A leucine on one of the target's helices lies where a nanobody's framework and binding loops meet, at the centre of a largely nonpolar site bordered by polar loops. The target is a response regulator receiver domain-containing protein from Dyadobacter.

Target sequence: MKIPPFEVAIVDDNALVRHATRYMLSNNNINIAFEAENGQDCIEKMQQSSQKPDIIVLDMEMPIMTGFQAAVILKKNWPLTKIIAFSGRDDSESIRDILAAGADFFLSKHSEPAAFISLVRSASGLV

Starting nanobody: QVQLQESGGGLVQPGGSLRLSCAASGSTFPLFIMGWYRQAPGKQRELVAAIFVDGTANYADSVKGRFTISRDNAKNTVYLQMNSLKPEDTAVYYCTALLNPWVPEYWGQGTQVTVSS

In silico complex, binder last:
């Protein structure tokens, strides 16, 4: 592969959904930096990591620390990391609130796999 | 509407084996991923094993080498072969599935597995 790899973190409290997301990324040769089970777990892993992920795929509906709360903290502390908000709720009000919290992109969990992969590659900034 | 029905739970002695089955009805297509969660009393639910429509399987570290997940796509049925059972495997086991990669998620009613000497 001639293009330098980028790394993606997966943040979702649903283990089966995380496995599905990992499956899609791995089958498309996209490296996974880490997985986290909630927003607080994500923040801790970001603080411990010497190399930050290029993209965080961030579930918005999580216990302990919601994706909204996590997005605010992530954007403040690690502004170079792109946030793809990943939510089963895709009404216009929910999307508006998600982007206002600091997410760089939104993707519905109802999206096709190809749309997910296309967005991840676009968000990586590979030019 | 997809419905998941588990079977095969029961009481077994340590070191014994059980085979769980979960049949999915209401879908003409194989489900993208099927799997098993378990929840022991007073504990959070944990994913035990999952298997994708292509047969790729993943396991929790606590069950690797002892449990085997498999599926029959023609019957839309997932199986969990549980060998070398330990008391800490005692839990209600729930069948789960995702129709598309991420949604909708379906759950069975659960089946009790008890490992006791």
């Amino acid at each position: 592969m001639k293009i330098p790899p980028f790394e993606v973190a997966i943040v979702d409290d649903n283990a089966l959904v995380r496995h599905a997301t990992r499956y899609m990324l791995s089958n498309n040769n996209i490296n996974i930096a880490f997985e986290a089970e909630n927003g607080q777990d994500c923040i801790e892993k970001m603080q411990q990591s010497s190399q930050k992920p290029d993209i965080i795929v961030l579930d918005m509906e999580m216990p302990i620390m919601t994706g909204f709360q996590a997005a605010v903290i992530l954007k403040k502390n690690w502004p170079l990391t792109k946030i793809i908000a990943f939510s089963g709720r895709d009404d216009s009000e929910s999307i508006r609130d998600i982007l206002a919290a600091g997410a760089d992109f939104f993707l519905s969990k109802h999206s096709e796999p190809a749309a997910f992969i296309s967005l991840v590659r676009s968000a990586s900034g590979l030019v | 509407q997809v419905q998941l029905q588990e079977s095969g739970g029961g009481l077994v002695q340590p070191g014994g084996s059980l085979r769980l089955s979960c049949a999915a009805s209401g879908s003409t297509f194989p489900l993208f991923i099927m799997g098993w969660y378990r929840q022991a009393p007073g504990k959070q639910r944990e994913l035990v094993a999952a298997i994708f429509v292509d047969g790729t399987a993943n396991y929790a570290d606590s069950v690797k080498g002892r449990f085997t997940i498999s599926r029959d796509n023609a019957k839309n049925t997932v199986y969990l072969q549980m060998n070398s059972l330990k008391p800490e495997d005692t839990a209600v086991y729930y069948c789960t599935a995702l129709l598309n990669p991420w949604v909708p998620e379906y759950w069975g009613q659960g089946t009790q597995v008890t490992v006791s000497s």

All structures and outcomes here come from predictions of interface quality, and none has been checked by experiment. Numbering is sequential along each chain, with no antibody scheme applied.

The leucine is target L16, initially surrounded by binder I33, L47, T96 and L98. Binder F32 and F52 cover the same helix further along, around target A20 and Y23, while CDR3 reaches toward target F86 and P113. Each trial makes swaps in the template, the best nanobody so far, and is compared with it.

The first trial combines I33H in CDR1 with E105Q in CDR3, and computed binding goes down. The histidine lies against target Y23, leaving the L16 contact that isoleucine made, and the glutamine fails to keep glutamate's hydrogen bond to target N14. Binder F32 also loses target Y23 and M24, suggesting a wider disturbance of the fit.

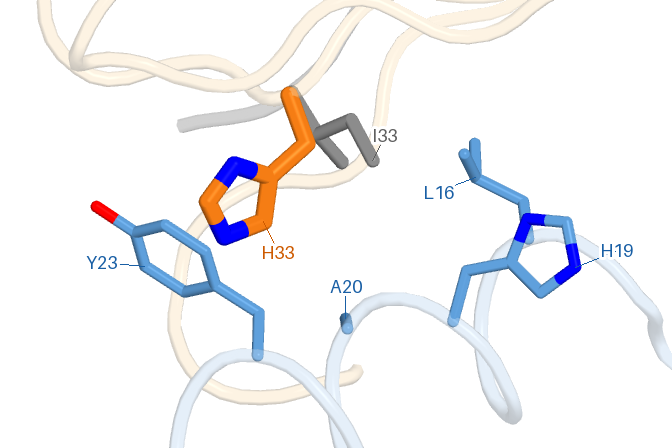
I33H near target L16, H19, A20 and Y23, with the old side chain gray, the new one orange and target residues blue. Dashes in these pictures mark polar contacts in a single prediction; the text counts only contacts that most of the models share.

Pairing V103I with E105R, both in CDR3, brings a large predicted loss. In the template, V103 rests against target K109 and H110, and E105 bonds to target N14. The variant cannot be placed reliably, so crowding by isoleucine and the reversal of charge both remain possible causes.

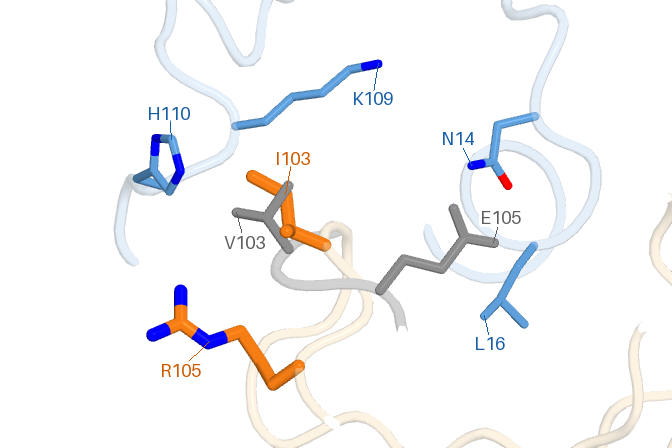
V103I and E105R beside target N14, L16, K109 and H110.

With D54S in CDR2 and W102F in CDR3, predicted binding is sharply reduced. D54 hydrogen-bonds to target Y23. W102 nestles among target M24, F86, K109, P113 and F116 and hydrogen-bonds to target T21. Phenylalanine is smaller and lacks the indole NH, while serine has less reach than aspartate. Either could matter, but no dependable pose emerges to tell them apart.

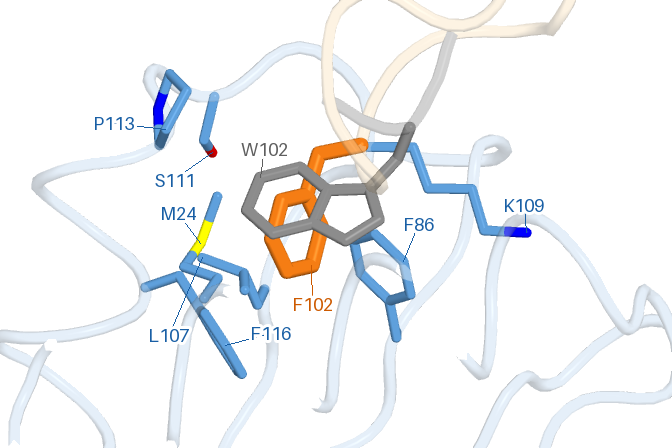
W102F among target M24, F86, K109, P113 and F116.

The next trial, F32Y in CDR1 with P101L in CDR3, is predicted to be damaging. Leucine keeps proline's contacts with target M24 and P113 and adds A20. Tyrosine, however, gives up phenylalanine's hold on target A20, Y23 and M24 and only grazes P113. Its hydroxyl may suit this nonpolar patch poorly, or the loop may miss proline's rigidity.

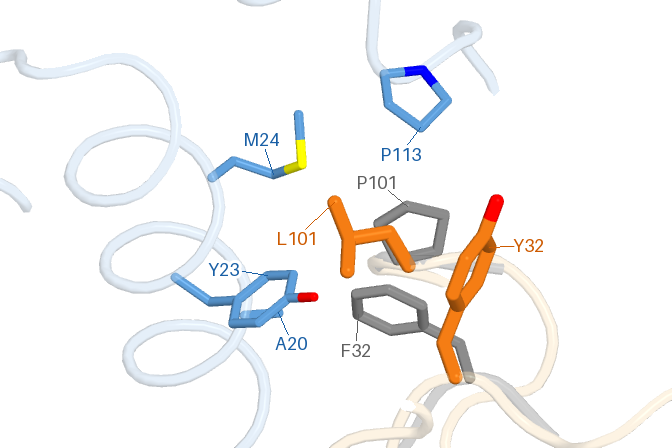
F32Y and P101L with target A20, Y23, M24 and P113.

N100R and E105Q, both in CDR3, together yield a predicted gain. N100 has no lasting partner, whereas the long, positive arginine forms a salt bridge with target E112. This time Q105 preserves the hydrogen bond to target N14 and also leans on L16, and binder W102 picks up target V17. The gain belongs to the pair, and both swaps enter the template.

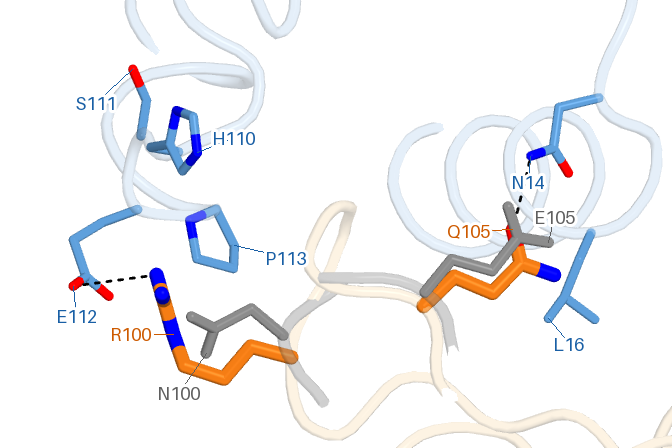
N100R and E105Q near target N14, L16, H110 and E112.

When I33H accompanies P101K, computed binding goes down steeply. The swaps replace nonpolar side chains that touch target L16 and, in proline's case, M24 and P113. The variant's position is uncertain, though a flexible, charged lysine is plausibly a poor match for that greasy surface.

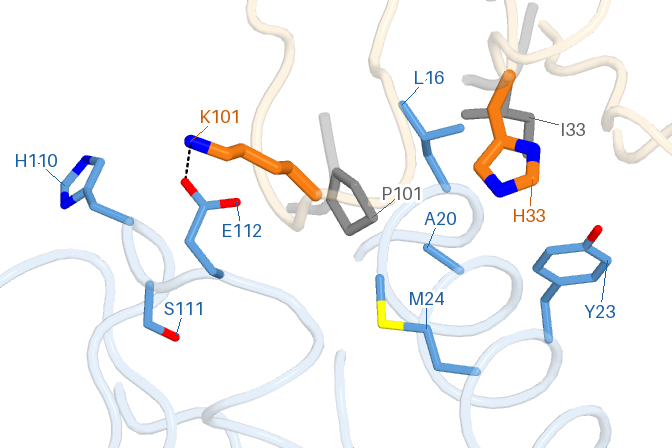
I33H and P101K around target L16, A20, Y23 and M24.

Two CDR2 swaps, A50L and F52M, are expected to reduce affinity greatly. A50 only brushes target L16 and H19, while F52 spreads over target H19, A20 and Y23. No trustworthy pose results. Leucine may overfill the space at position 50, and methionine lacks the flat ring that covers the helix.

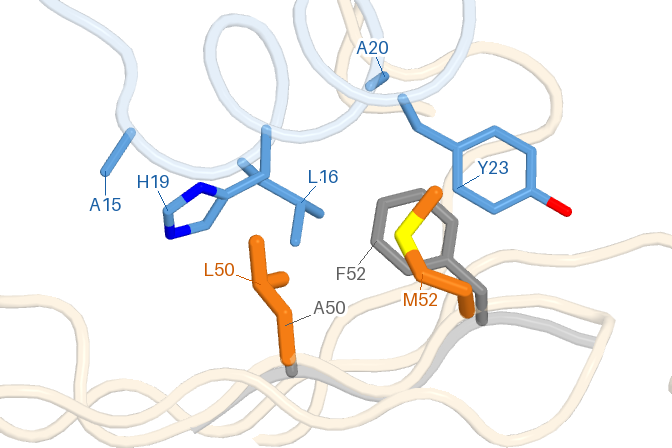
A50L and F52M, laid onto the template's pose, beside target L16, H19, A20 and Y23.

A50L with D54S also gives a large predicted loss. Again the nanobody finds no settled placement, perhaps through crowding near target L16 or loss of aspartate's bond to target Y23. Each swap has now appeared in two heavy losses, but neither has been tested alone.

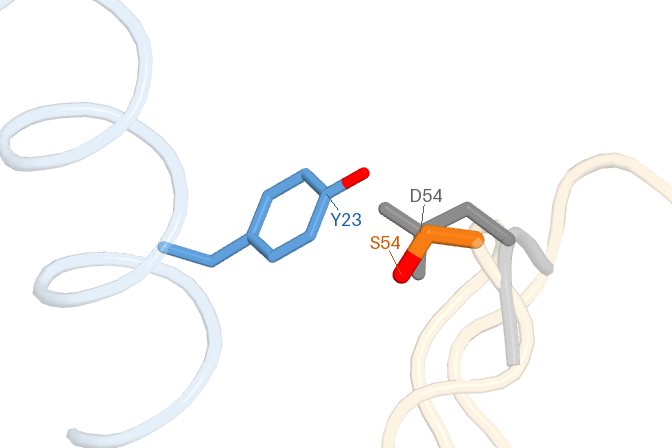
D54S, laid onto the template's pose, next to target Y23.

For T56P in CDR2 with R100Q, predicted binding is essentially unchanged. Threonine's faint contact with target Y23 disappears, as does the salt bridge to target E112. That bridge therefore seems dispensable in this combination, perhaps because water competes well for charges at an interface's edge. The template keeps T56 and R100.

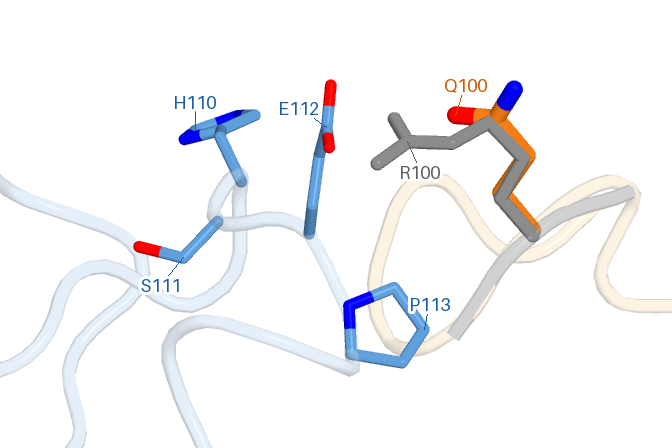
R100Q near target H110, S111, E112 and P113.

F32W with L98Y in CDR3 is predicted to be tolerated, with no clear gain. Tryptophan retains target Y23 and M24 and trades A20 for P113, while tyrosine drops leucine's contact with target L16. The nanobody shifts: its D54 and T56 gain hydrogen bonds to target H19, while its Y37 loses a bond to the target backbone and its L47 leaves target A15 and H19. These changes appear to balance, and the template stands.

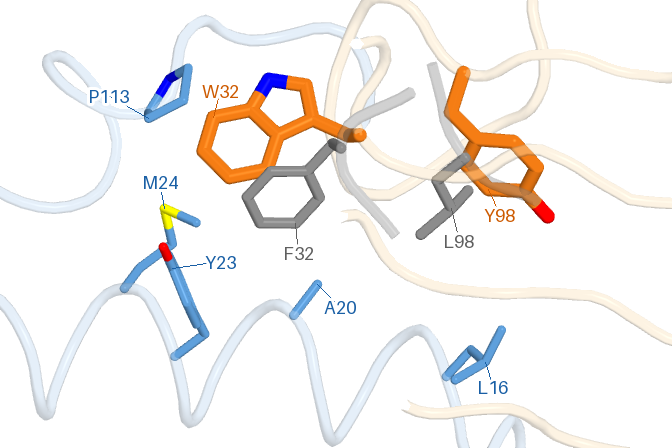
F32W and L98Y with target L16, A20, Y23, M24 and P113.

Predicted binding is greatly reduced by D54L with L98I. Leucine cannot make aspartate's hydrogen bond and scarcely reaches target Y23. Isoleucine still meets target L16, but binder T96 and Q105 no longer do, and binder L47 loses target H19. Both the missing bond and the altered branching at position 98 may contribute.

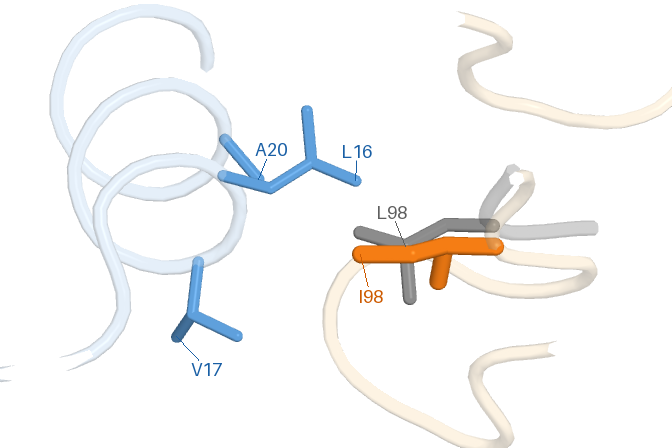
L98I beside target L16, V17 and A20.

The swaps F32V and W102V are predicted to be severely damaging. The variant has no credible pose. Valine is hydrophobic, but probably too small to span target A20, Y23 and M24 as F32 does, or to fill the pocket by target F86. It also cannot bond to target T21.

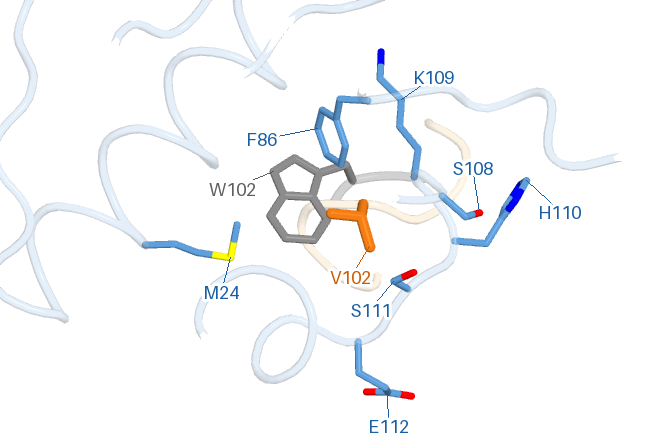
W102V near target M24, F86, K109 and H110.

Combining N58R in CDR2 with R100V makes computed binding go down. R58 turns a glancing contact with target H19 into packing and a hydrogen bond, but brings its positive charge close to target R22. Valine forfeits the bridge to target E112. Since R100Q was tolerated without that bridge, repulsion or valine's own shape may be the larger cost.

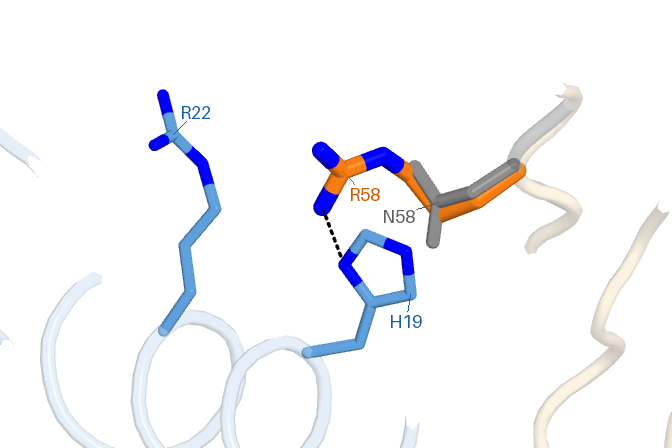
N58R beside target H19 and R22.

L98V with R100T is expected to reduce affinity. The shorter valine still touches target L16, and binder I33 gains target A20, but binder Q105 slips off L16 and the E112 bridge is gone. Thinner coverage of L16 is one possible reason. Another is that threonine, like valine, branches close to the backbone, which may not suit position 100.

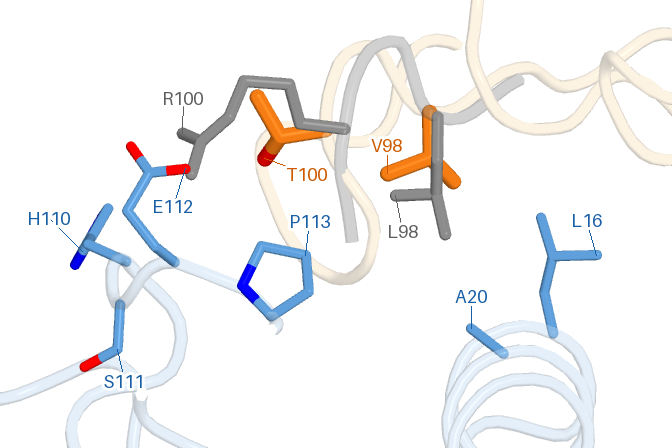
L98V and R100T near target L16, A20, E112 and P113.

With F29R and I33H, both in CDR1, predicted binding is improved. Position 29 makes no persistent target contact as either residue. H33 keeps isoleucine's contact with target L16 and adds a hydrogen bond to its backbone. Binder L98 gains target V17 and W102 gains M24, although T96 and Q105 lose L16 and L47 loses H19. The new bond is a plausible benefit, but I33H appeared in two earlier losses, so its value seems to depend on the other residues present. Both swaps join the template.

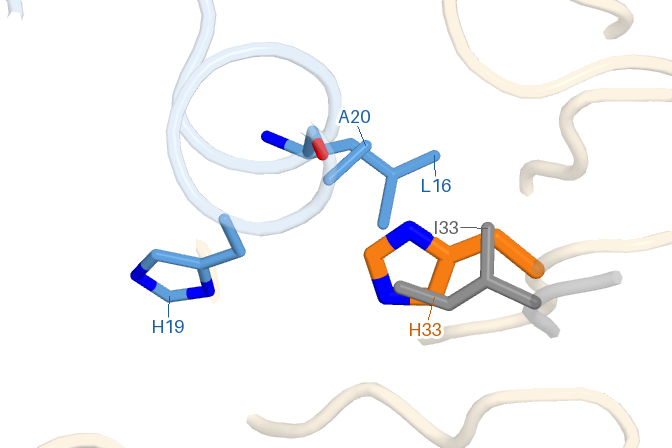
I33H with target L16, H19 and A20.

F32G with L98W produces a large predicted loss. Glycine leaves target Y23 and M24 without F32's ring, and tryptophan contacts target L16 but not V17. Binder H33 and Y37 both lose their bonds to the L16 backbone. A new salt bridge from binder R29 to target E112, and new L16 contacts from binder L47 and A50, apparently cannot compensate.

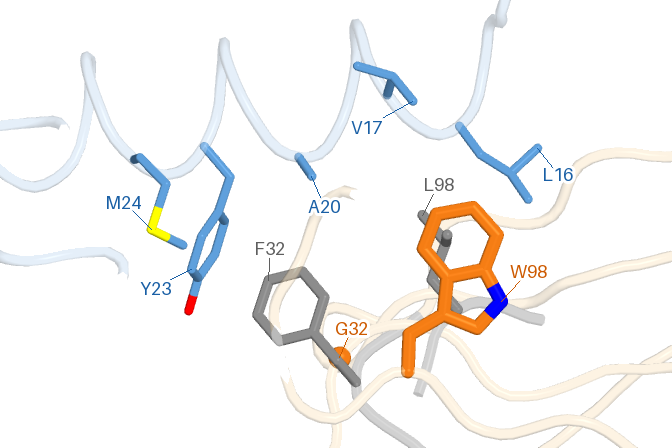
F32G and L98W among target L16, V17, A20, Y23 and M24.

The best design overall carries F29R, I33H, N100R and E105Q. Its interface is modelled with confidence, and its predicted binding is greatly improved over the start.

Final nanobody: QVQLQESGGGLVQPGGSLRLSCAASGSTRPLFHMGWYRQAPGKQRELVAAIFVDGTANYADSVKGRFTISRDNAKNTVYLQMNSLKPEDTAVYYCTALLRPWVPQYWGQGTQVTVSS

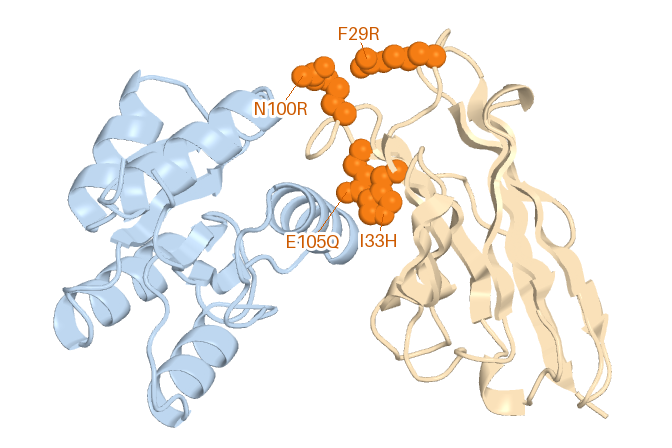
The final complex, with the target pale blue, the binder pale orange and side chains that differ from the start as orange spheres.

The predictions favor a binder that covers the target's nonpolar surface with well-fitted side chains. W102 fills the pocket around target F86 and F116 while bonding to T21. Large aromatic rings at binder 32 and 52 cover the helix around target Y23, with F32 retained and tryptophan tolerated in one pairing. Binder L98 fits target L16 and V17, P101 meets target M24 and P113, and V103 rests on target K109 and H110.

Around this core, the predictions favor precisely placed polar groups: binder H33 and Y37 at the target backbone near L16, D54 at target Y23, and Q105 at target N14. Binder R100 pairs with target E112, though glutamine is tolerated there. Because every swap came with a partner, the cautions are inferences: avoid shrinking binder 32, 52 or 102, enlarging A50, replacing D54 or P101, putting side chains that branch near the backbone at 98 or 100, or placing positive charge beside target R22.